# Fitting a nanobody to an archaeal PAS domain protein

The nanobody covers a largely helical surface of an archaeal PAS domain-containing protein, along with nearby strand and loop residues. This surface mixes aromatic and aliphatic side chains with charged ones, most of them acidic.

Target sequence: MAKQESKTQHEELIKGVYEQLKEVLEESKQAIYIYYDDTHKICNQRFASLLGYKSVEEWSAVNKPFTEAFVNDESQEILVTTYRNAMEDKIGSDIEVSWKKKTGESVRTKVIMVPISHNGELLALHFISKI

Starting nanobody: QVQLVESGGGLVQPGGSLRLSCAASGFNFRFSSLTWVRQAPGKGPEWIATIYPFNLAKYADSTKGRFTISRDNAKNTLYLQMTSLKPEDTALYYCARPGRGSEPSLGGAYRGPGTQVTVSS

Predicted starting complex, target first:
């Protein structure tokens, strides 16, 4: 049995979230990601491809601060503050975000944040579409 | 019932290092912005650093490069790693959950009682 604690609990949480949302992630025509922390994040292939990653696994394995890795400077503050406010109020929200692709190019999108619950944990689905 | 409880303070020699912890409960830690503030004797509070969701971090000029803010969402714990400590860093250090707004603020609605850091030979 794995030693108790937070890492195993987070891995189980992310696996459970994936299973709960598998059909949405696989069937949506929008790019989608979910962020728990920098080492526990998931997306669908559309999101990975949007940012120029070969696979979901390649994107998820990036172990840097999320905003440094994926978000252009001009969008970092609006992303984090909108996320904070939306999750604290449990209200859906939308914004425009300029992303860094793996290649260094930028892509602008609309981001719609939708709160969901899984086993008592509040998470946000982020639905992404090009502008 | 927001609770913030700091620990890890103490006496350290100049040039030394110390890691402060802030245990949090009563709110959604992962979604929150969290701030370290210090207050030296006879002075007003001084903002040190804020960490936002997605681990975006901002620092005061006075401590940039020497202090690192971080957090562990699994443990609901905020950290301040301090290095190259100077006597001027002697203060009560406390964590805070600032109110809504884009800018760091001193204090905010919820703060802990603090942990004392004393830098002295």
């Amino acid at each position: 049995m794995a030693k108790q604690e937070s890492k195993t609990q987070h891995e189980e949480l992310i696996k459970g979230v994936y299973e709960q949302l598998k059909e949405v992630l696989e069937e949506s025509k929008q790019a989608i990601y979910i962020y728990y922390d920098d080492t526990h994040k998931i997306c669908n292939q559309r999101f990975a491809s949007l940012l120029g990653y070969k696979s979901v696994e390649e994107w998820s394995a990036v172990n840097k601060p999320f905003t440094e890795a994926f978000v252009n400077d001009e969008s970092q503050e609006i992303l984090v503050t909108t996320y904070r406010n939306a999750m604290e109020d449990k209200i859906g929200s939308d914004i425009e975000v300029s992303w860094k692709k793996k290649t260094g190019e930028s892509v602008r999108t609309k981001v719609i944040m939708v709160p969901i619950s899984h086993n008592g944990e509040l998470l946000a689905l982020h639905f992404i579409s090009k502008i | 019932q927001v609770q913030l409880v700091e620990s890890g303070g103490g006496l350290v020699q100049p040039g030394g290092s110390l890691r402060l912890s802030c245990a949090a409960s009563g709110f959604n830690f992962r979604f929150s912005s969290l701030t370290w503030v210090r207050q030296a004797p006879g002075k007003g509070p001084e903002w040190i650093a804020t960490i936002y969701p997605f681990n975006l971090a901002k620092y005061a000029d006075s401590t940039k490069g020497r202090f690192t803010i971080s957090r562990d969402n699994a443990k609901n714990t905020l950290y301040l790693q301090m290095t190259s400590l100077k006597p001027e860093d002697t203060a009560l250090y406390y964590c805070a959950r600032p109110g809504r707004g884009s800018e760091p603020s001193l204090g905010g609605a919820y703060r802990g009682p603090g942990t004392q850091v004393t830098v002295s030979s």

Numbering runs sequentially along each chain and follows no antibody scheme. The structures here are computed rather than measured, so every effect on binding is a prediction.

## 1. R100->K

R100->K leaves predicted binding about where it was. In the binder's CDR3, R100 forms a salt bridge with target D89, and lysine makes the same pairing. Either positive side chain seems to serve, and arginine stays.

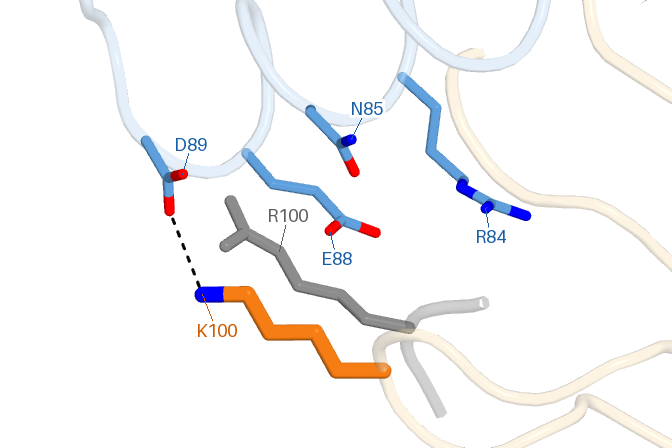
R100->K, with the old side chain in gray, the new one in orange, and target R84, N85, E88 and D89 in blue. These views use one predicted model apiece and draw its polar contacts as dashes; only those that persist from model to model count as bonds in the text.

## 2. R97->L

As a variant of the best design so far, R97->L is predicted to bind about equally well. Binder R97 pairs with target E88, whereas leucine finds no lasting partner. Binder R100 now rests against E88, which may offset the lost salt bridge. The substitution is not kept.

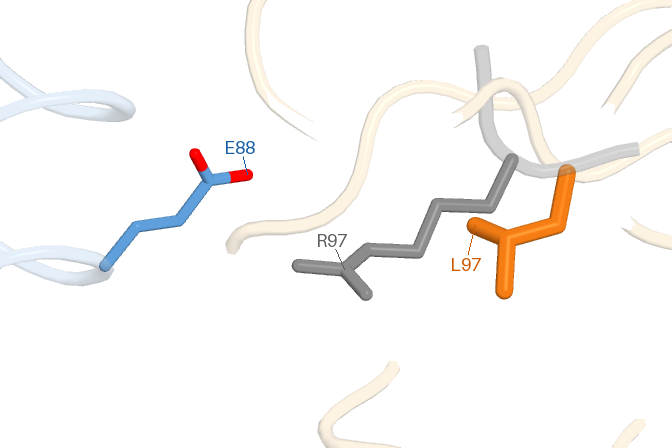
R97->L beside target E88.

## 3. P53->W

Checked in silico, P53->W looks like a large downgrade and is dropped. This CDR2 proline lies against target Y83; with tryptophan, the nanobody cannot be placed reliably. The bulky indole may not fit, or the loop may need proline's restricted backbone.

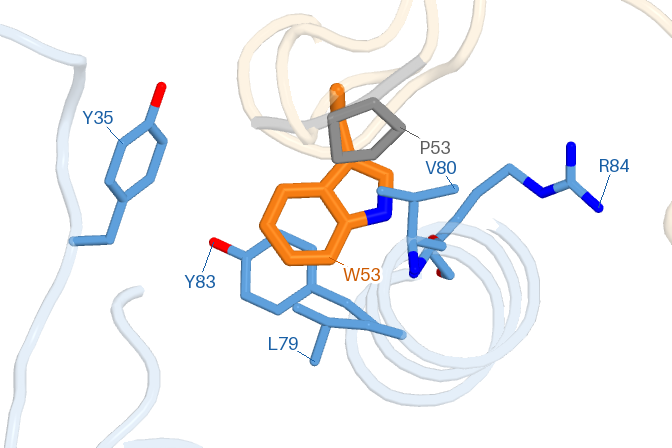
P53->W laid onto the earlier design's pose, with target Y35, L79, V80, Y83 and R84.

## 4. F31->G

I read F31->G as a loss for predicted binding. In CDR1, F31 presses against target Y83, M87 and L122, while glycine only grazes target Y83, R84 and M87. Removing the side chain probably leaves this nonpolar patch poorly covered, and F31 remains.

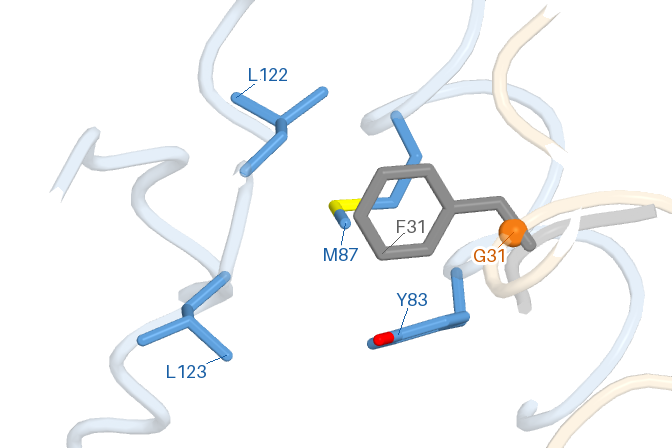
F31->G near target Y83, M87, L122 and L123.

## 5. N55->V

For N55->V, predicted binding goes sharply downward. Binder N55 sits against target D38 and hydrogen-bonds to it, but the valine variant has no trustworthy bound arrangement and is set aside. Valine's side chain cannot make that bond, and its branching close to the backbone may crowd the site or strain CDR2.

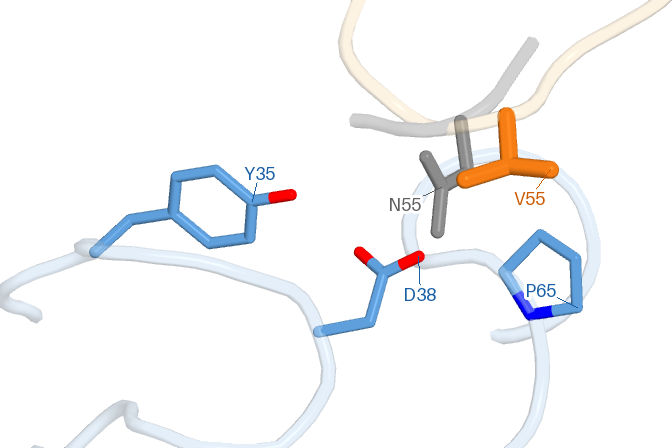
N55->V with target Y35, D38 and P65.

## 6. F54->L

The F54->L variant is predicted to be a stronger binder and becomes the best design so far. Binder F54 nestles among target Y35, F66, L79, V80 and Y83. Leucine keeps these neighbors and also reaches target T67. A smaller, more flexible side chain plausibly settles into this hydrophobic pocket more easily than a rigid ring.

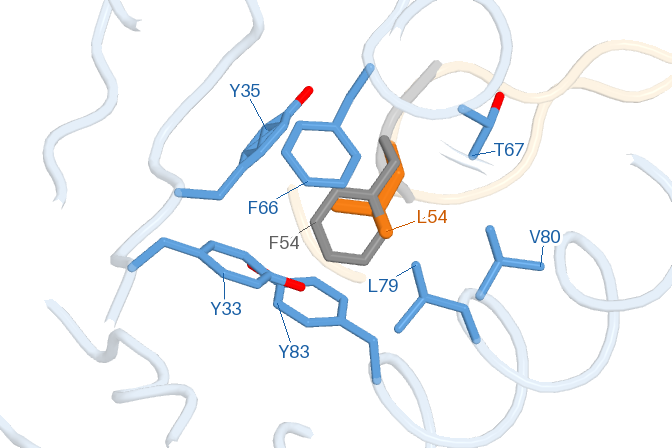
F54->L among target Y33, Y35, F66, T67, L79, V80 and Y83.

## 7. N55->G

In the model, N55->G looks like an upgrade, and it is carried forward with L54. Glycine gives up the hydrogen bond to target D38 and only brushes target D38, P65 and T67.

The gains appear elsewhere. Binder L54 loses contact with target F66 but forms a backbone-to-backbone hydrogen bond with target T67, and binder R30 adds hydrogen bonds to target Y83 and the backbone of target Y36. Glycine's small size and flexibility may let the loop seat better. This also suggests that valine's difficulty lies in its shape more than in the missing bond.

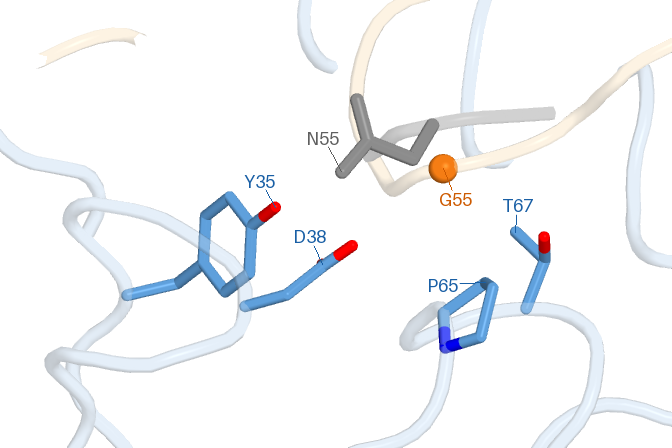
N55->G with target Y35, D38, P65 and T67.

## 8. R100->N

As I see it, R100->N is a non-event for predicted binding. In the best design so far, binder R100 forms salt bridges with target E88 and D89, while asparagine holds no steady contact. Those bridges may be worth little overall, as is common when water competes for the charges. R100 stays.

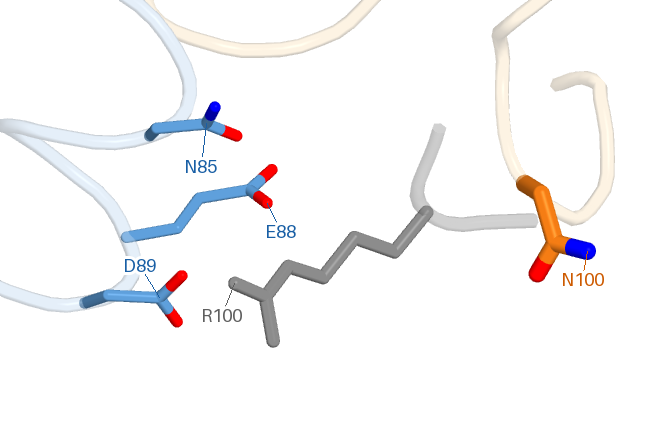
R100->N near target N85, E88 and D89.

## 9. L54->R

With L54->R, the predicted direction is steeply downward. Binder L54 fits against target Y35, L79, V80 and Y83 while its backbone bonds to target T67. The arginine variant yields no dependable placement and is discarded. Burying a long, charged side chain among nonpolar groups is the likely cost.

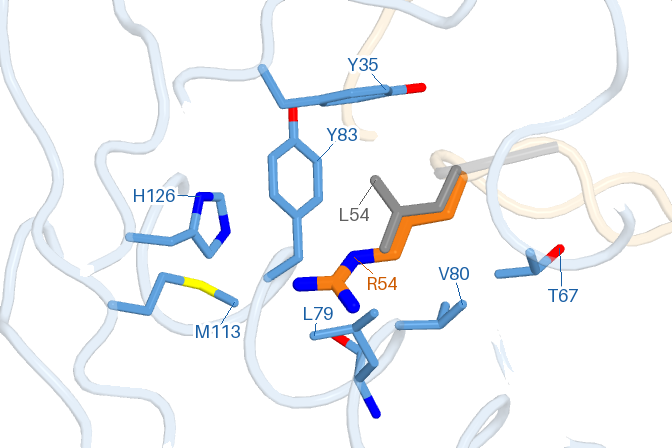
L54->R laid onto the earlier design's pose, with target Y35, T67, L79, V80, Y83, M113 and H126.

## 10. L54->Y

Relative to the best design so far, L54->Y is a weaker binder in the prediction. Tyrosine keeps the backbone bonds to target T67 and adds hydrogen bonds to target Y33 and H126. It gains packing against target Y33, F66 and T67 but loses target V80. The new contacts apparently do not repay the cost of accommodating a ring and burying its hydroxyl, and leucine stays.

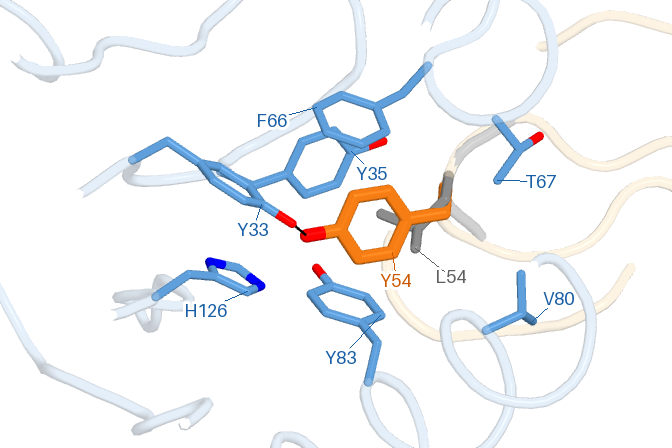
L54->Y among target Y33, Y35, F66, T67, V80, Y83 and H126.

## 11. R100->Q

Computationally, R100->Q looks like a wash and is not adopted. Glutamine gives up the salt bridges to target E88 and D89 and makes no persistent contact in return. Together with lysine and asparagine, it suggests that binder position 100 accepts a range of polar side chains.

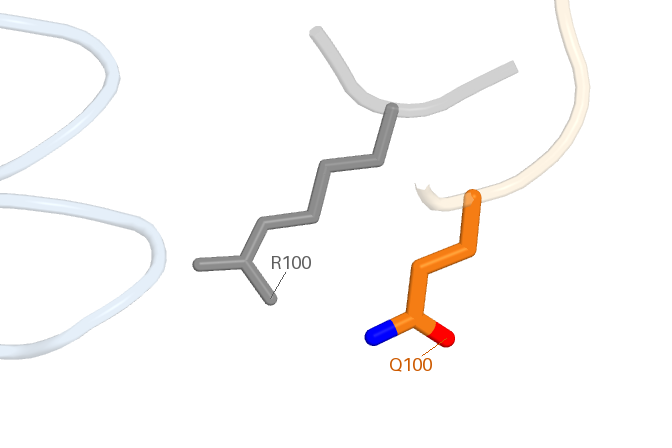
R100->Q, with the old binder laid onto the new pose and no target residue close enough to draw.

## 12. R97->F

I take R97->F as a gain for predicted binding, and it joins L54 and G55 in the best design so far. By this stage binder R97 has no stable contact with the target, and phenylalanine has none either. Nearby, binder R100 gains a hydrogen bond to the backbone of target E88, and the backbone of binder G101 also bonds to E88. The effect seems indirect, perhaps through the ring reshaping CDR3. Leucine brings no such gain in trial 2, though that is on the starting design.

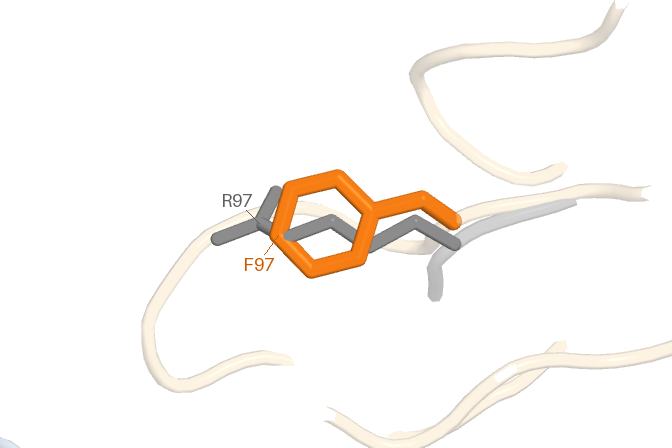
R97->F, with no target residue near enough to draw.

## 13. Y52->D

Y52->D sends predicted binding far downward and is rejected. Both tyrosine and aspartate touch target V80, but with aspartate the backbones of binder L54 and L56 each lose a hydrogen bond to target T67. A carboxylate is a poor partner for valine, and it may unsettle the neighboring stretch of CDR2.

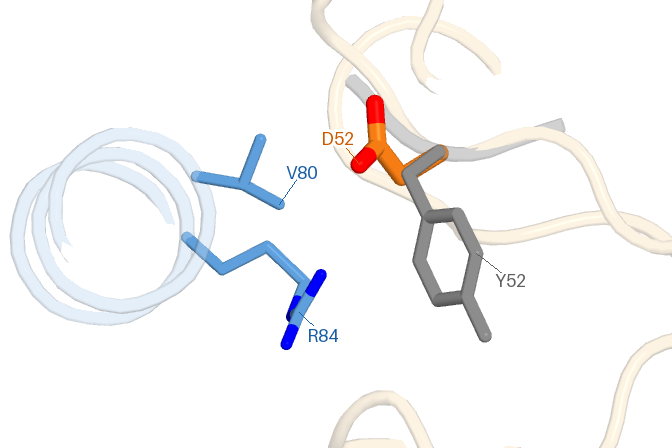
Y52->D beside target V80 and R84.

## 14. L54->K

As a variant, L54->K is expected to be a much weaker binder. Leucine's fit against target Y35, L79, V80 and Y83 gives way to a complex too uncertain to interpret. As with arginine, the pocket probably resists a buried charge, and L54 is retained.

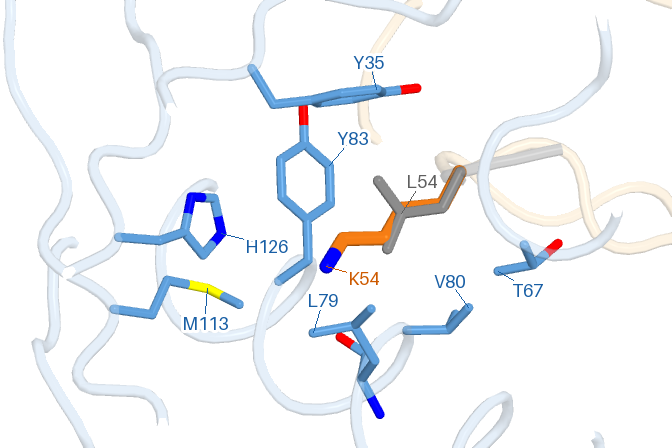
L54->K laid onto the earlier design's pose, with target Y35, T67, L79, V80, Y83, M113 and H126.

## 15. L54->F

Modeled on the best design so far, L54->F looks like a major downgrade and is not kept. Phenylalanine retains leucine's pocket neighbors and the bonds to target T67, and adds target F66. However, binder R30 loses its hydrogen bonds to target Y36, so the ring may shift how the nanobody sits. This reversal costs more than the forward change gains in trial 6, a hint that a substitution's value depends on the rest of the design.

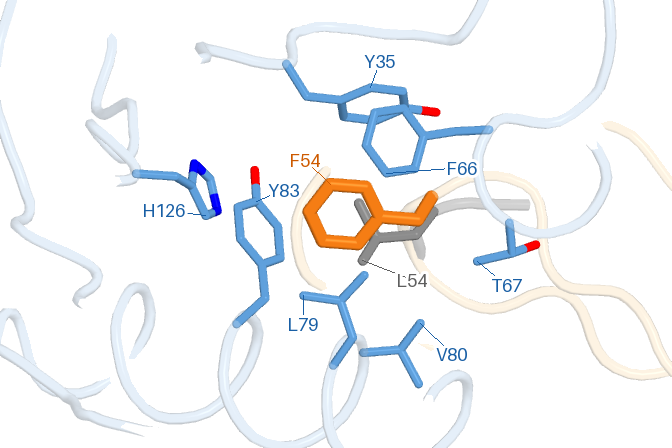
L54->F among target Y35, F66, T67, L79, V80, Y83 and H126.

## 16. F31->Y

To my eye, F31->Y makes no real difference to predicted binding. Binder F31 now lies against target M87 and L122, whereas tyrosine meets target Y83, M87 and E88. This looks like an even exchange of neighbors, and F31 stays.

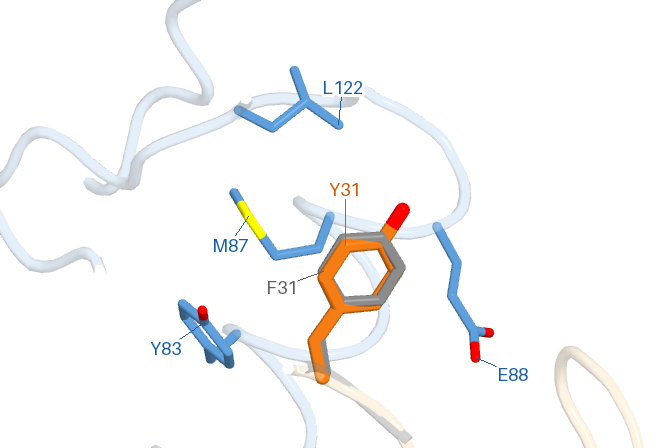
F31->Y near target Y83, M87, E88 and L122.

## 17. F31->T

For F31->T, predicted binding moves in neither direction, so phenylalanine again remains. Threonine keeps target M87 and trades target L122 for Y83, while binder R30 picks up contact with target D37. Set beside the earlier glycine result, this suggests that position 31 benefits from a side chain but does not need a ring.

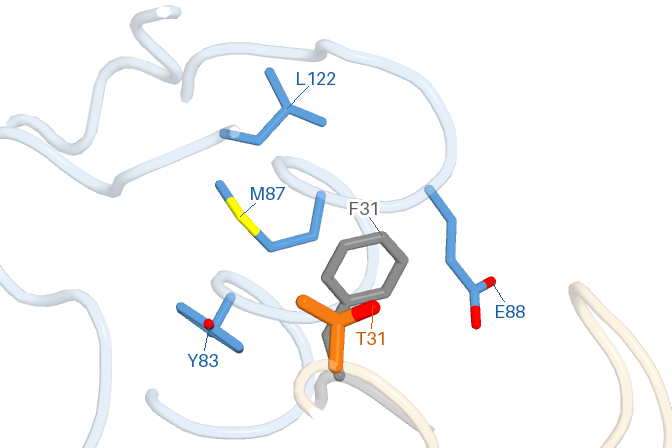
F31->T near target Y83, M87, E88 and L122.

## 18. E103->F

Compared with the best design so far, E103->F is predicted to bind far more weakly and is dropped. Binder E103 starts out near the like-charged target E77, but by now it forms a salt bridge with target R84. Phenylalanine makes no consistent target contact, and binder R30 also loses a hydrogen bond to target Y36. The charge pair may help hold the whole nanobody in position.

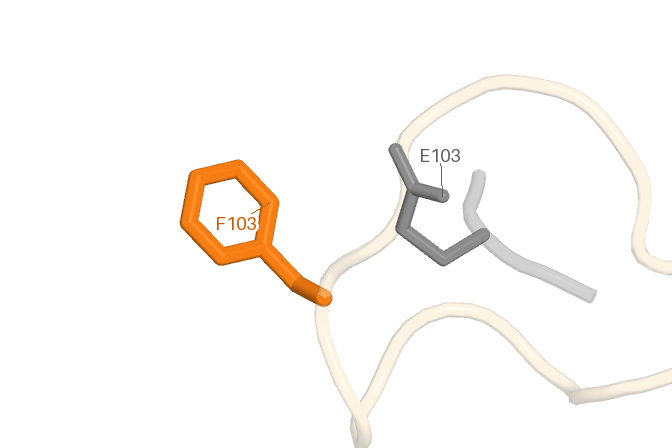
E103->F, with the old binder laid onto the new pose and no target residue close enough to draw.

## What this target wants from a binder

The overall best design is F54->L/N55->G/R97->F. It is predicted to bind far better than the starting nanobody, and its interface is modeled with confidence.

Final nanobody: QVQLVESGGGLVQPGGSLRLSCAASGFNFRFSSLTWVRQAPGKGPEWIATIYPLGLAKYADSTKGRFTISRDNAKNTLYLQMTSLKPEDTALYYCAFPGRGSEPSLGGAYRGPGTQVTVSS

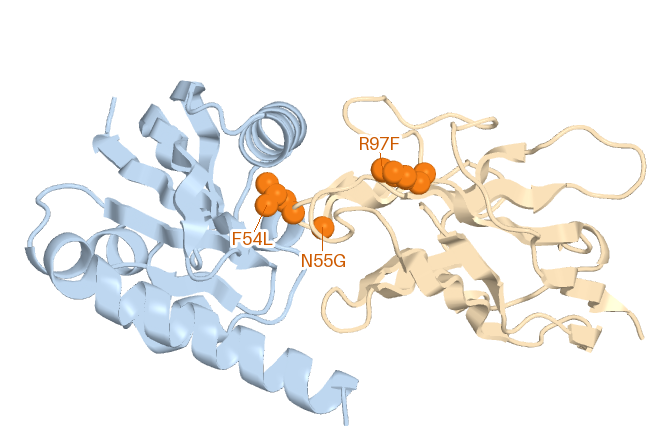
The whole final complex, with the target in pale blue, the binder in pale orange, and side chains that differ from the start as orange spheres.

The predictions favor an interface built around CDR2. Binder position 54 does best with leucine, compact and nonpolar, in the pocket lined by target Y35, L79, V80 and Y83. Glycine is favored at 55, probably because it helps the loop's backbone bond to target T67. Binder Y52 and P53 are worth preserving against target V80 and Y83, respectively.

In CDR1, binder position 31 can cover target M87 with phenylalanine, tyrosine or threonine. Binder R30 is never substituted, but its bonds to target Y36 accompany the better predictions. In CDR3, the predictions favor glutamate at 103, facing target R84, and phenylalanine at 97, apparently as indirect support. Position 100 tolerates every polar replacement tried.

The models argue against a positive charge or an aromatic ring at binder position 54, valine at 55, tryptophan at 53, aspartate at 52, glycine at 31 and phenylalanine at 103. Extra contacts alone do not ensure better predicted binding, so judge each side chain also by what happens to the hydrogen bonds around it.